Q: How does a nanobody grip a surface where greasy strand residues lie among charged side chains and polar loops? The target is a lamin tail domain-containing protein from Paenibacillus.

Target sequence: MPDTGSPPAQVDGSIRIAGVVVQTEDGSSETVTLLNASDRAIDLTGWAIANKAKQKHKIHGIIEPGEFMTIPIAGPAFFRDKGDIITLFDRKGLKVAGASYTKNQVNPGWTILF

Starting nanobody: QVQLQESGGGLVQPGGSLRLSCAASGYTASNSWANWVRQAPGEGREWVSGIGSNEGVTYYADSVKGRFTIARDNVKNTLYLLMDSLKSDDTAVYYCARLGPDFDTKRAKTYWGQGTQVTVSS

Predicted starting complex, target first:
Amino acid sequence: MPDTGSPPAQVDGSIRIAGVVVQTEDGSSETVTLLNASDRAIDLTGWAIANKAKQKHKIHGIIEPGEFMTIPIAGPAFFRDKGDIITLFDRKGLKVAGASYTKNQVNPGWTILF
Amino acid sequence: QVQLQESGGGLVQPGGSLRLSCAASGYTASNSWANWVRQAPGEGREWVSGIGSNEGVTYYADSVKGRFTIARDNVKNTLYLLMDSLKSDDTAVYYCARLGPDFDTKRAKTYWGQGTQVTVSS
């Protein structure tokens, strides 16, 4: 069914990766910003953000329909300044969304918008 | 500073059409997620449609599929919602929401417009 290069249809709504902050200069956390592009509030408990190295950062919170939610990522340098892949997994470990950026998009402390 | 301004709402008969606009200023919004959200009196917020960074990638709530079209004009920095075959159930205040930079902190920040009223009366 979704064989035109589109990602598979999502069962419980659509959470998207809308932005990322990489390589902060002031000791503040890197962040990922999510969008709830669905008609239901979604509880992110047990969901996770991963980088290309497959390190996972568990997330939580309730994201309302149409809301952008910014989530701090614990630890320095979770995302690489030379480019990375951002993957969102639900609580069952299934991929919900992905995004990537290249070295040329990185401006330390600034949000990369997807 | 970033501002979003909706327009194009009004009173329309069932079966009619409207075109909503959301003009962004203070930031170039190309290649970023943007949404339409609506709220009827006494009801919760309902997501209507979204458009992502990928050209041509659009999403719709089931209640509006086939009737509404979301579009973006990057030159005018404007998001649109074309609404056809309007029903009384579509009566609501329609808001646009976009992710943009906070130039003081460099972080992402959500910006909301003030809303535009759509009223579909039989």
């Amino acid at each position: 069914m979704p064989d035109t290069g589109s990602p598979p249809a999502q069962v419980d709504g659509s959470i998207r990766i809308a932005g990322v902050v990489v390589q902060t200069e002031d000791g503040s956390s890197e962040t990922v910003t999510l969008l709830n592009a669905s008609d239901r509030a979604i509880d992110l408990t047990g969901w996770a953000i991963a980088n290309k190295a497959k390190q996972k950062h568990k997330i939580h919170g309730i994201i309302e329909p149409g809301e952008f939610m910014t989530i701090p990522i614990a630890g320095p340098a979770f995302f690489r300044d030379k480019g990375d892949i951002i993957t969102l997994f639900d609580r069952k470990g299934l991929k919900v969304a992905g995004a990537s950026y290249t070295k040329n998009q990185v401006n330390p402390g600034w949000t990369i918008l997807f | 500073q970033v501002q979003l301004q909706e327009s194009g709402g009004g009173l329309v008969q069932p079966g009619g059409s409207l075109r909503l606009s959301c003009a962004a200023s203070g930031y170039t919004a190309s290649n970023s997620w943007a949404n339409w959200v609506r709220q009827a009196p006494g009801e919760g917020r309902e997501w209507v449609s979204g458009i992502g960074s990928n050209e041509g990638v659009t999403y719709y709530a089931d209640s509006v599929k086939g009737r509404f079209t979301i579009a973006r004009d990057n030159v005018k920095n404007t998001l649109y919602l074309l609404m056809d075959s309007l029903k009384s159930d579509d009566t609501a205040v329609y808001y646009c929401a976009r992710l943009g930079p906070d130039f003081d902190t460099k972080r992402a920040k959500t910006y909301w417009g003030q809303g535009t009223q759509v009223t579909v009366s039989s």

A: It must cover the nonpolar groups while satisfying the polar ones it buries. Every structure and outcome here is computed, not measured. Numbering is sequential along each chain, not by an antibody scheme. All mutations are in the binder, each made on the template, meaning the best design so far.

Q: In CDR1, Asn31 grazes target Leu113 and Phe114. Trp33 lies against target Arg16, Ala18, Leu35 and Phe68, with a backbone hydrogen bond to Phe114. Does N31D with W33Y improve binding?

A: No, predicted binding is on a par, so the template stays. Asp31 has no steady contact. Tyr33 trades the Phe114 bond for packing and keeps the other partners, which may explain the tie.

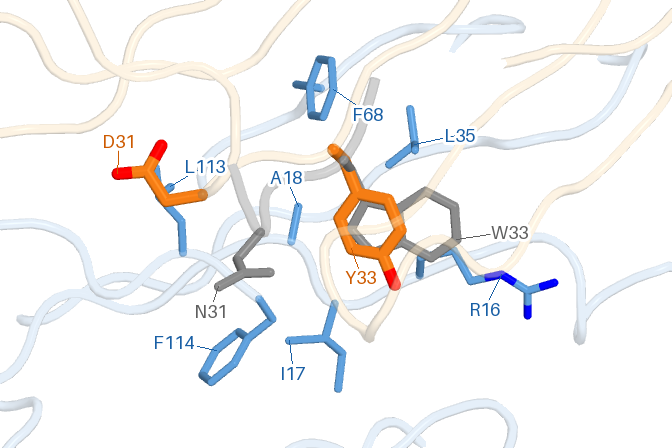
W33Y and N31D near target Arg16, Leu35 and Phe114, with old side chains gray, new ones orange and target residues blue. Throughout, dashed lines are the polar contacts of just the one model drawn; some don't hold up in repeat predictions, and the text doesn't count them.

Q: Does W33Y alone, on that same patch, raise, lower or preserve binding?

A: It is predicted to preserve it. Tyr33 covers the same residues and hydrogen-bonds to target Arg16, so a smaller ring seems sufficient. The template keeps tryptophan.

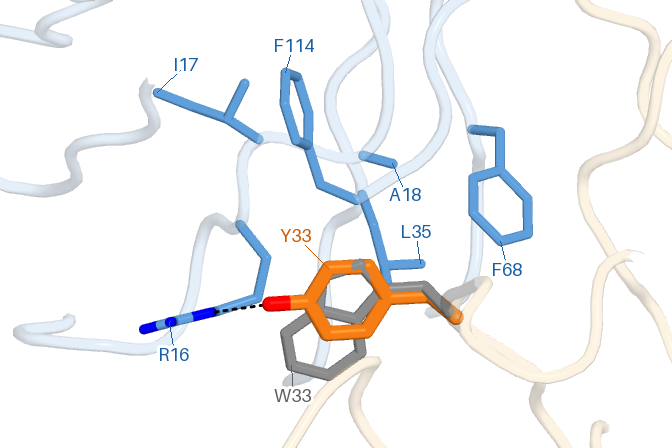
W33Y beside target Arg16, Ala18, Leu35 and Phe68.

Q: Lys106 in CDR3 rests on target Gly109 and Trp110, and its backbone bonds to Thr111. What follows from K106R with W33R?

A: Greatly reduced binding in the model, with no reliable pose. Repulsion between binder Arg33 and target Arg16 is plausible, but neither mutation is isolated.

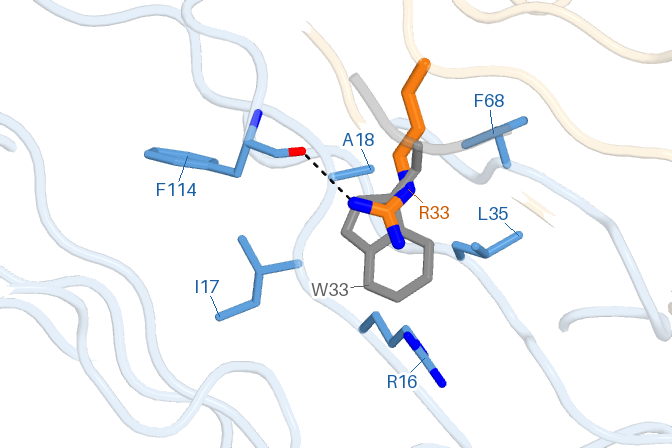
W33R with target Arg16, Leu35 and Phe68.

Q: Binder Asn35 sits against target Leu35. Does N35Y improve on the template?

A: No, predicted binding declines sharply, and no dependable pose emerges. The ring is probably too large for this space.

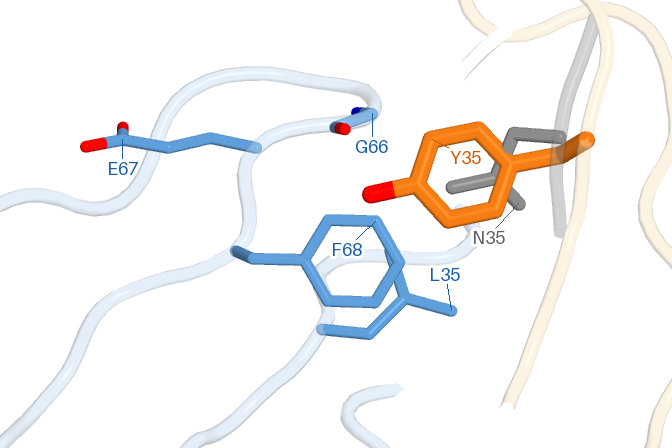
N35Y laid onto the earlier pose, near target Leu35, Gly66 and Phe68.

Q: Tyr59 in CDR2 leans on target Arg16. What does Y59Q do together with K106E, which replaces the lysine beside target Trp110?

A: It preserves predicted binding, leaving the template unchanged. Gln59 still meets Arg16, while Glu106 has no lasting contact, suggesting that the lysine is dispensable.

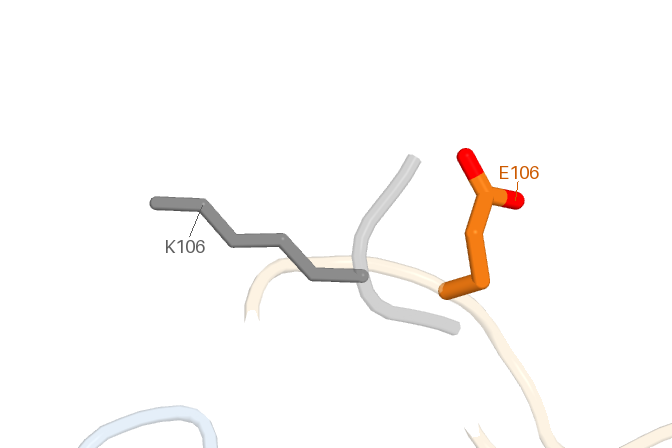
K106E, with the old binder laid onto the new pose and no target residue close enough to draw.

Q: Ala97 brushes target Phe68. Arg107 touches target Val21 and hydrogen-bonds to Ser28 and the Ser29 backbone. What is the consequence of A97F with R107N?

A: Reduced binding is predicted. Without a trustworthy pose, crowding by Phe97 and the shorter reach of Asn107 are only guesses.

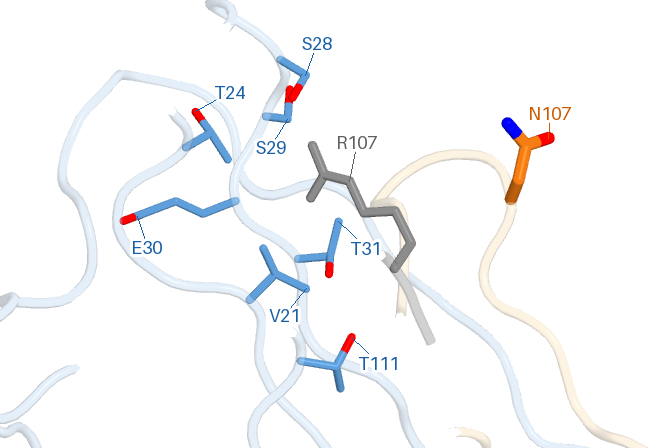
R107N laid onto the earlier pose, near target Val21, Ser28 and Ser29.

Q: In CDR3, Gly100 skims target Leu113 and Phe103 packs against target Trp110. Is the G100S, F103K mutant an improvement?

A: Yes, predicted binding improves greatly, and this becomes the template. Ser100 still only skims Leu113, and Lys103 has no steady partner. Binder Trp33 gains packing on target Phe114, and binder Ser53 replaces Ser32 against Leu113. These small shifts do not explain so large a gain.

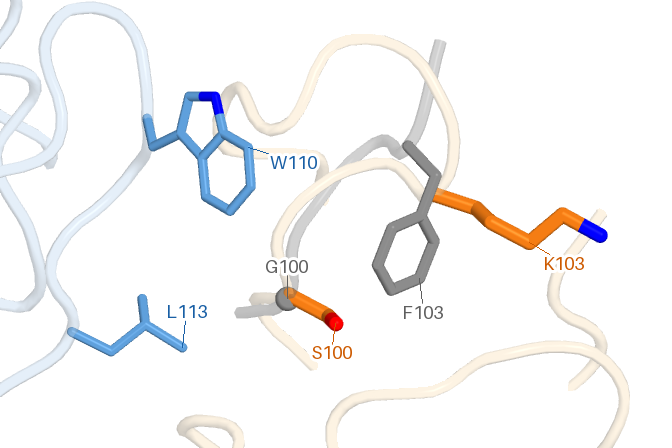
F103K and G100S near target Trp110 and Leu113.

Q: Gly56 in CDR2 has no stable contact, while Lys106 still meets target Trp110 and Thr111. Does G56S with K106G raise, lower or preserve binding?

A: It raises it in the model, and both mutations are carried forward. Ser56 stays unengaged, Gly106 keeps the backbone bonds to Thr111, and binder Pro101 now reaches Trp110. Glycine may let the loop settle, though the credit cannot be divided.

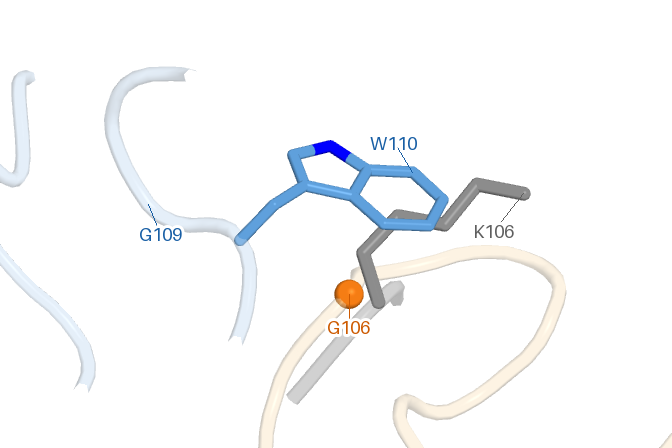
K106G beside target Gly109 and Trp110.

Q: Ser100 has no steady contact in this template. What comes of reverting it with S100G?

A: Enhanced predicted binding, and a new template. Gly100 grazes target Leu113. Binder Trp33 and Asn35 exchange some packing for hydrogen bonds to the backbones of target Phe114 and Gly66, respectively, perhaps because glycine eases the fit. This points to F103K as the source of the earlier gain.

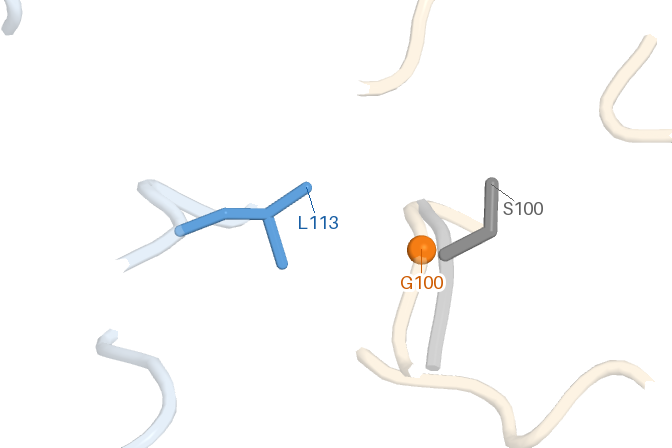
S100G near target Leu113.

Q: Asn35 now bonds to target Gly66, and Leu99 in CDR3 nestles among target Ala18, Thr33, Phe68 and Leu113. Does N35Q with L99F improve binding?

A: No, predicted binding declines. Both new residues keep those partners, but binder Trp33 loses target Ala18 and its Phe114 bond. The added bulk may displace neighbours.

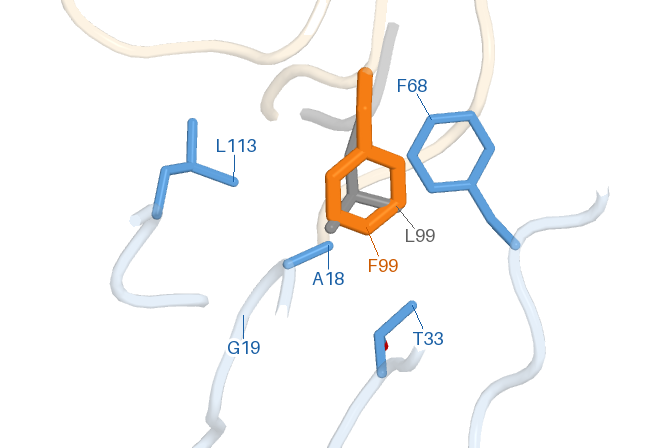
L99F among target Ala18, Thr33, Phe68 and Leu113.

Q: Ala97 and Asp102 only brush target Phe68 and Trp110, respectively. How does A97R with D102Y affect binding?

A: It lowers predicted binding greatly. Arg97 bonds to target Gly66 and forms a salt bridge with Glu67, while Tyr102 touches target Val21 and bonds to Thr111. However, the pose shifts and binder Gly106 loses its Thr111 bonds. The new contacts apparently cannot repay that disruption.

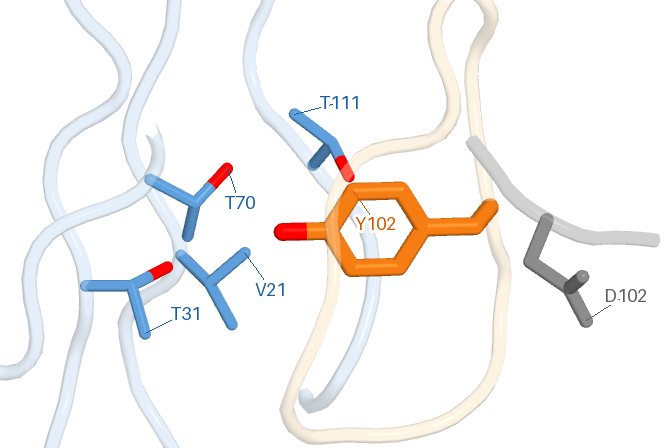
D102Y near target Val21, Thr31, Thr70 and Thr111.

Q: What about N35M with L99I, again at the bond to target Gly66 and the patch around Ala18?

A: Much reduced binding is expected. Met35 packs against target Gly66 and Phe68, but its side chain cannot donate the hydrogen bond. Ile99 loses Ala18, and binder Trp33 loses its backbone bond. Both polarity and branching may matter.

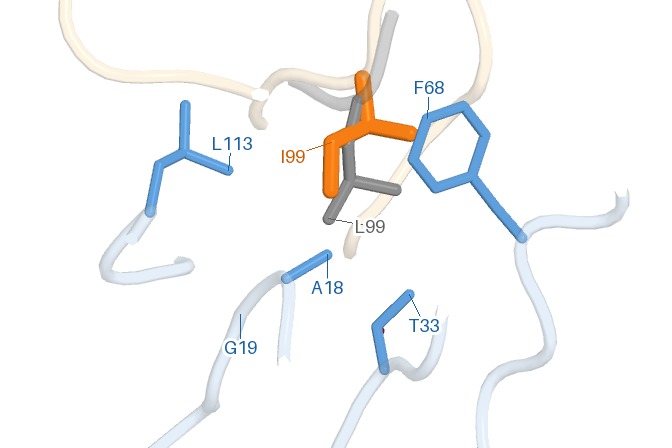
L99I among target Ala18, Thr33, Phe68 and Leu113.

Q: Binder Pro101 rests on target Trp110, and binder Thr110 on target Phe68. Does P101V with T110S do better?

A: No, modelled binding declines. Both contacts survive and Val101 adds target Thr111 and Leu113, but binder Asn35 loses its Gly66 bond. Proline's rigidity or threonine's methyl group may help hold the arrangement.

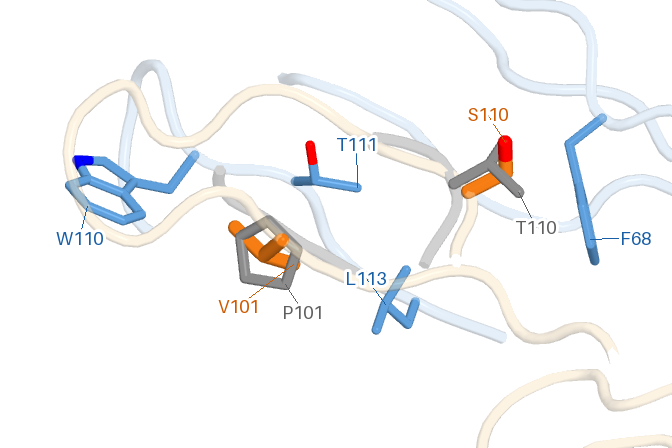
P101V and T110S with target Phe68, Trp110, Thr111 and Leu113.

Q: Gly106 and Ala108 both bond through their backbones to target Thr111. Does G106Y with A108T raise, lower or preserve binding?

A: It lowers it steeply in the prediction, leaving no credible pose. Larger side chains may keep this stretch from approaching Thr111, although position 106 does accommodate lysine.

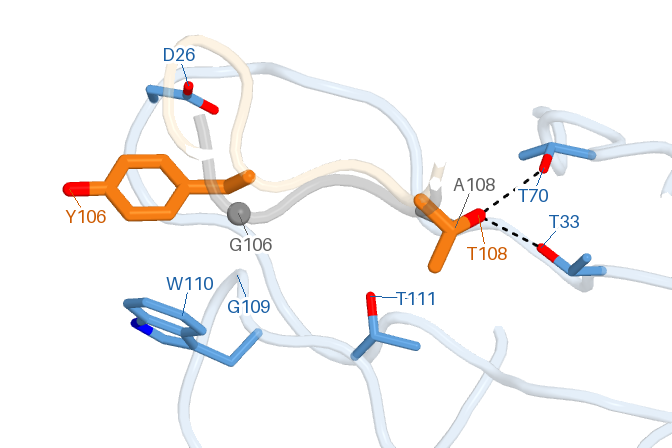
G106Y and A108T near target Gly109, Trp110 and Thr111.

Q: Arg107 hydrogen-bonds to target Ser28 and Ser29. What is the effect of R107K?

A: Essentially unaltered predicted binding, so arginine stays. Lys107 loses both bonds and only skims target Val21, Asp26, Gly109 and Thr111. Those bonds seem dispensable, at least while a long cationic side chain remains.

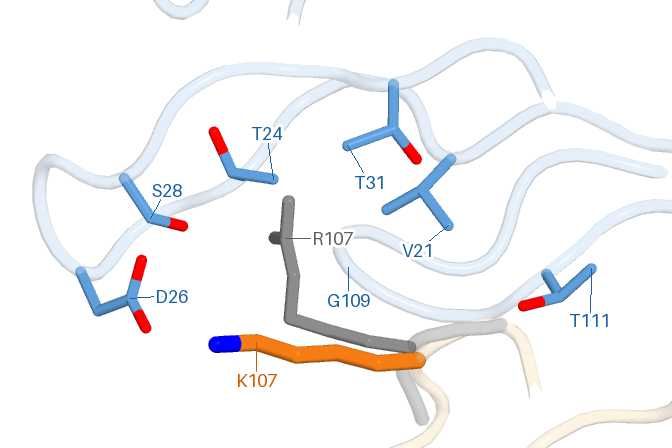
R107K near target Val21, Asp26 and Ser28.

Q: Does P101T with R107Y, changing the partners of target Trp110 and Ser28, improve binding?

A: No, predicted binding falls a long way. Thr101 just grazes target Thr111 and Leu113, Tyr107 grazes target Gly109 and Thr111, and binder Trp33 loses its backbone bond. Giving up both CDR3 contacts may loosen the interface.

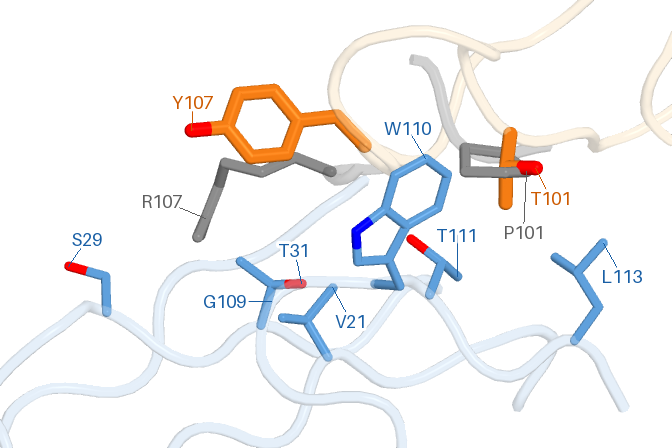
R107Y and P101T near target Val21, Ser29, Trp110 and Thr111.

Q: Trp33 covers target Arg16, Ala18 and Leu35 and bonds to Phe114, while Ala97 brushes target Phe68. What does W33D with A97S do to binding?

A: It is predicted to preserve it, and the template stands. Ser97 still brushes Phe68. Asp33 forms a salt bridge with Arg16 and touches Leu35 and Phe68, while binder Ser53 and Tyr59 bond to Phe114 and Arg16, respectively. These polar links may compensate for the missing ring.

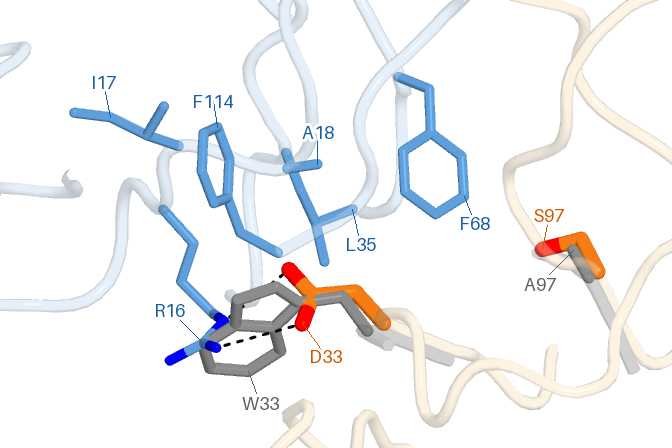
W33D and A97S with target Arg16, Leu35, Phe68 and Phe114.

Q: What results from N35T with L99H, replacing the asparagine bonded to target Gly66 and the leucine on the Ala18 patch?

A: Greatly reduced binding in the model. Thr35 touches target Leu35 and Phe68 but lacks the Gly66 bond. His99 bonds to target Thr33 yet loses Ala18 and Leu113. A polar ring probably suits this patch poorly, though either mutation could be responsible.

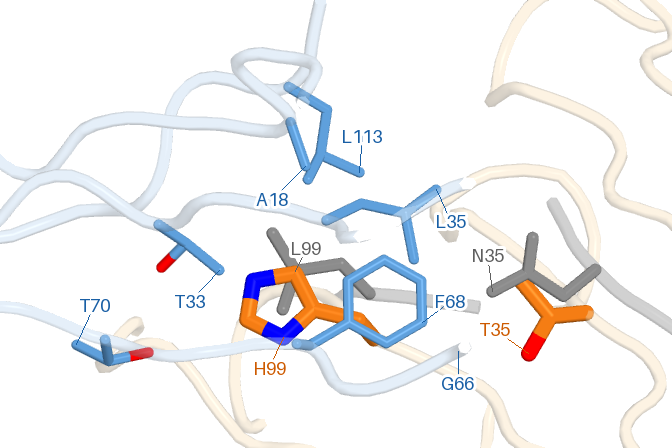
L99H and N35T among target Ala18, Thr33, Leu35, Gly66 and Phe68.

Q: Which design ranks highest overall?

A: The one carrying G56S, F103K and K106G, predicted to bind far better than the start, with a confidently modelled interface.

Its sequence: QVQLQESGGGLVQPGGSLRLSCAASGYTASNSWANWVRQAPGEGREWVSGIGSNESVTYYADSVKGRFTIARDNVKNTLYLLMDSLKSDDTAVYYCARLGPDKDTGRAKTYWGQGTQVTVSS

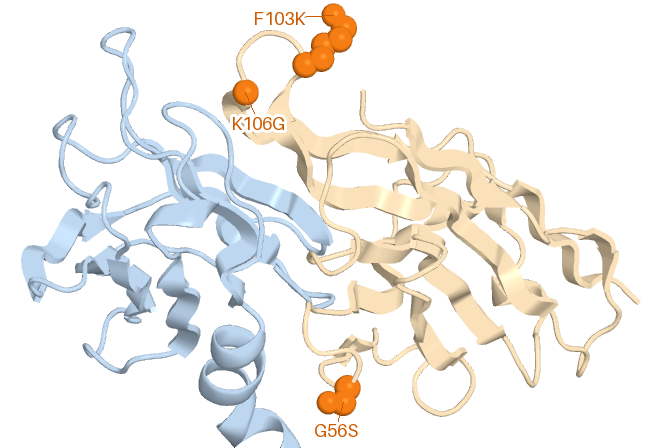
The whole final complex, with the target pale blue, the binder pale orange and side chains that differ from the start as orange spheres.

Q: What does this target want from a binder?

A: The predictions favor Leu99 on the patch of target Ala18, Thr33, Phe68 and Leu113, and a compact, polar Asn35 beside target Gly66. Every mutant changing either fares worse, though Leu99 never changes alone. Binder position 33, facing target Arg16, accepts tryptophan, tyrosine or, alongside A97S, aspartate. Framework Trp47 and CDR2 Tyr59 extend the contact around target Ala37.

In CDR3, they favor glycine at 100, proline at 101, lysine over phenylalanine at 103, a long cation at 107, and small residues at 106 and 108 whose backbones bond to target Thr111. They disfavor tyrosine at binder position 35 and, on the evidence of paired mutations only, arginine at 33 and bulk at 97. Extra contacts that shift the pose or cost existing backbone bonds bring no predicted advantage.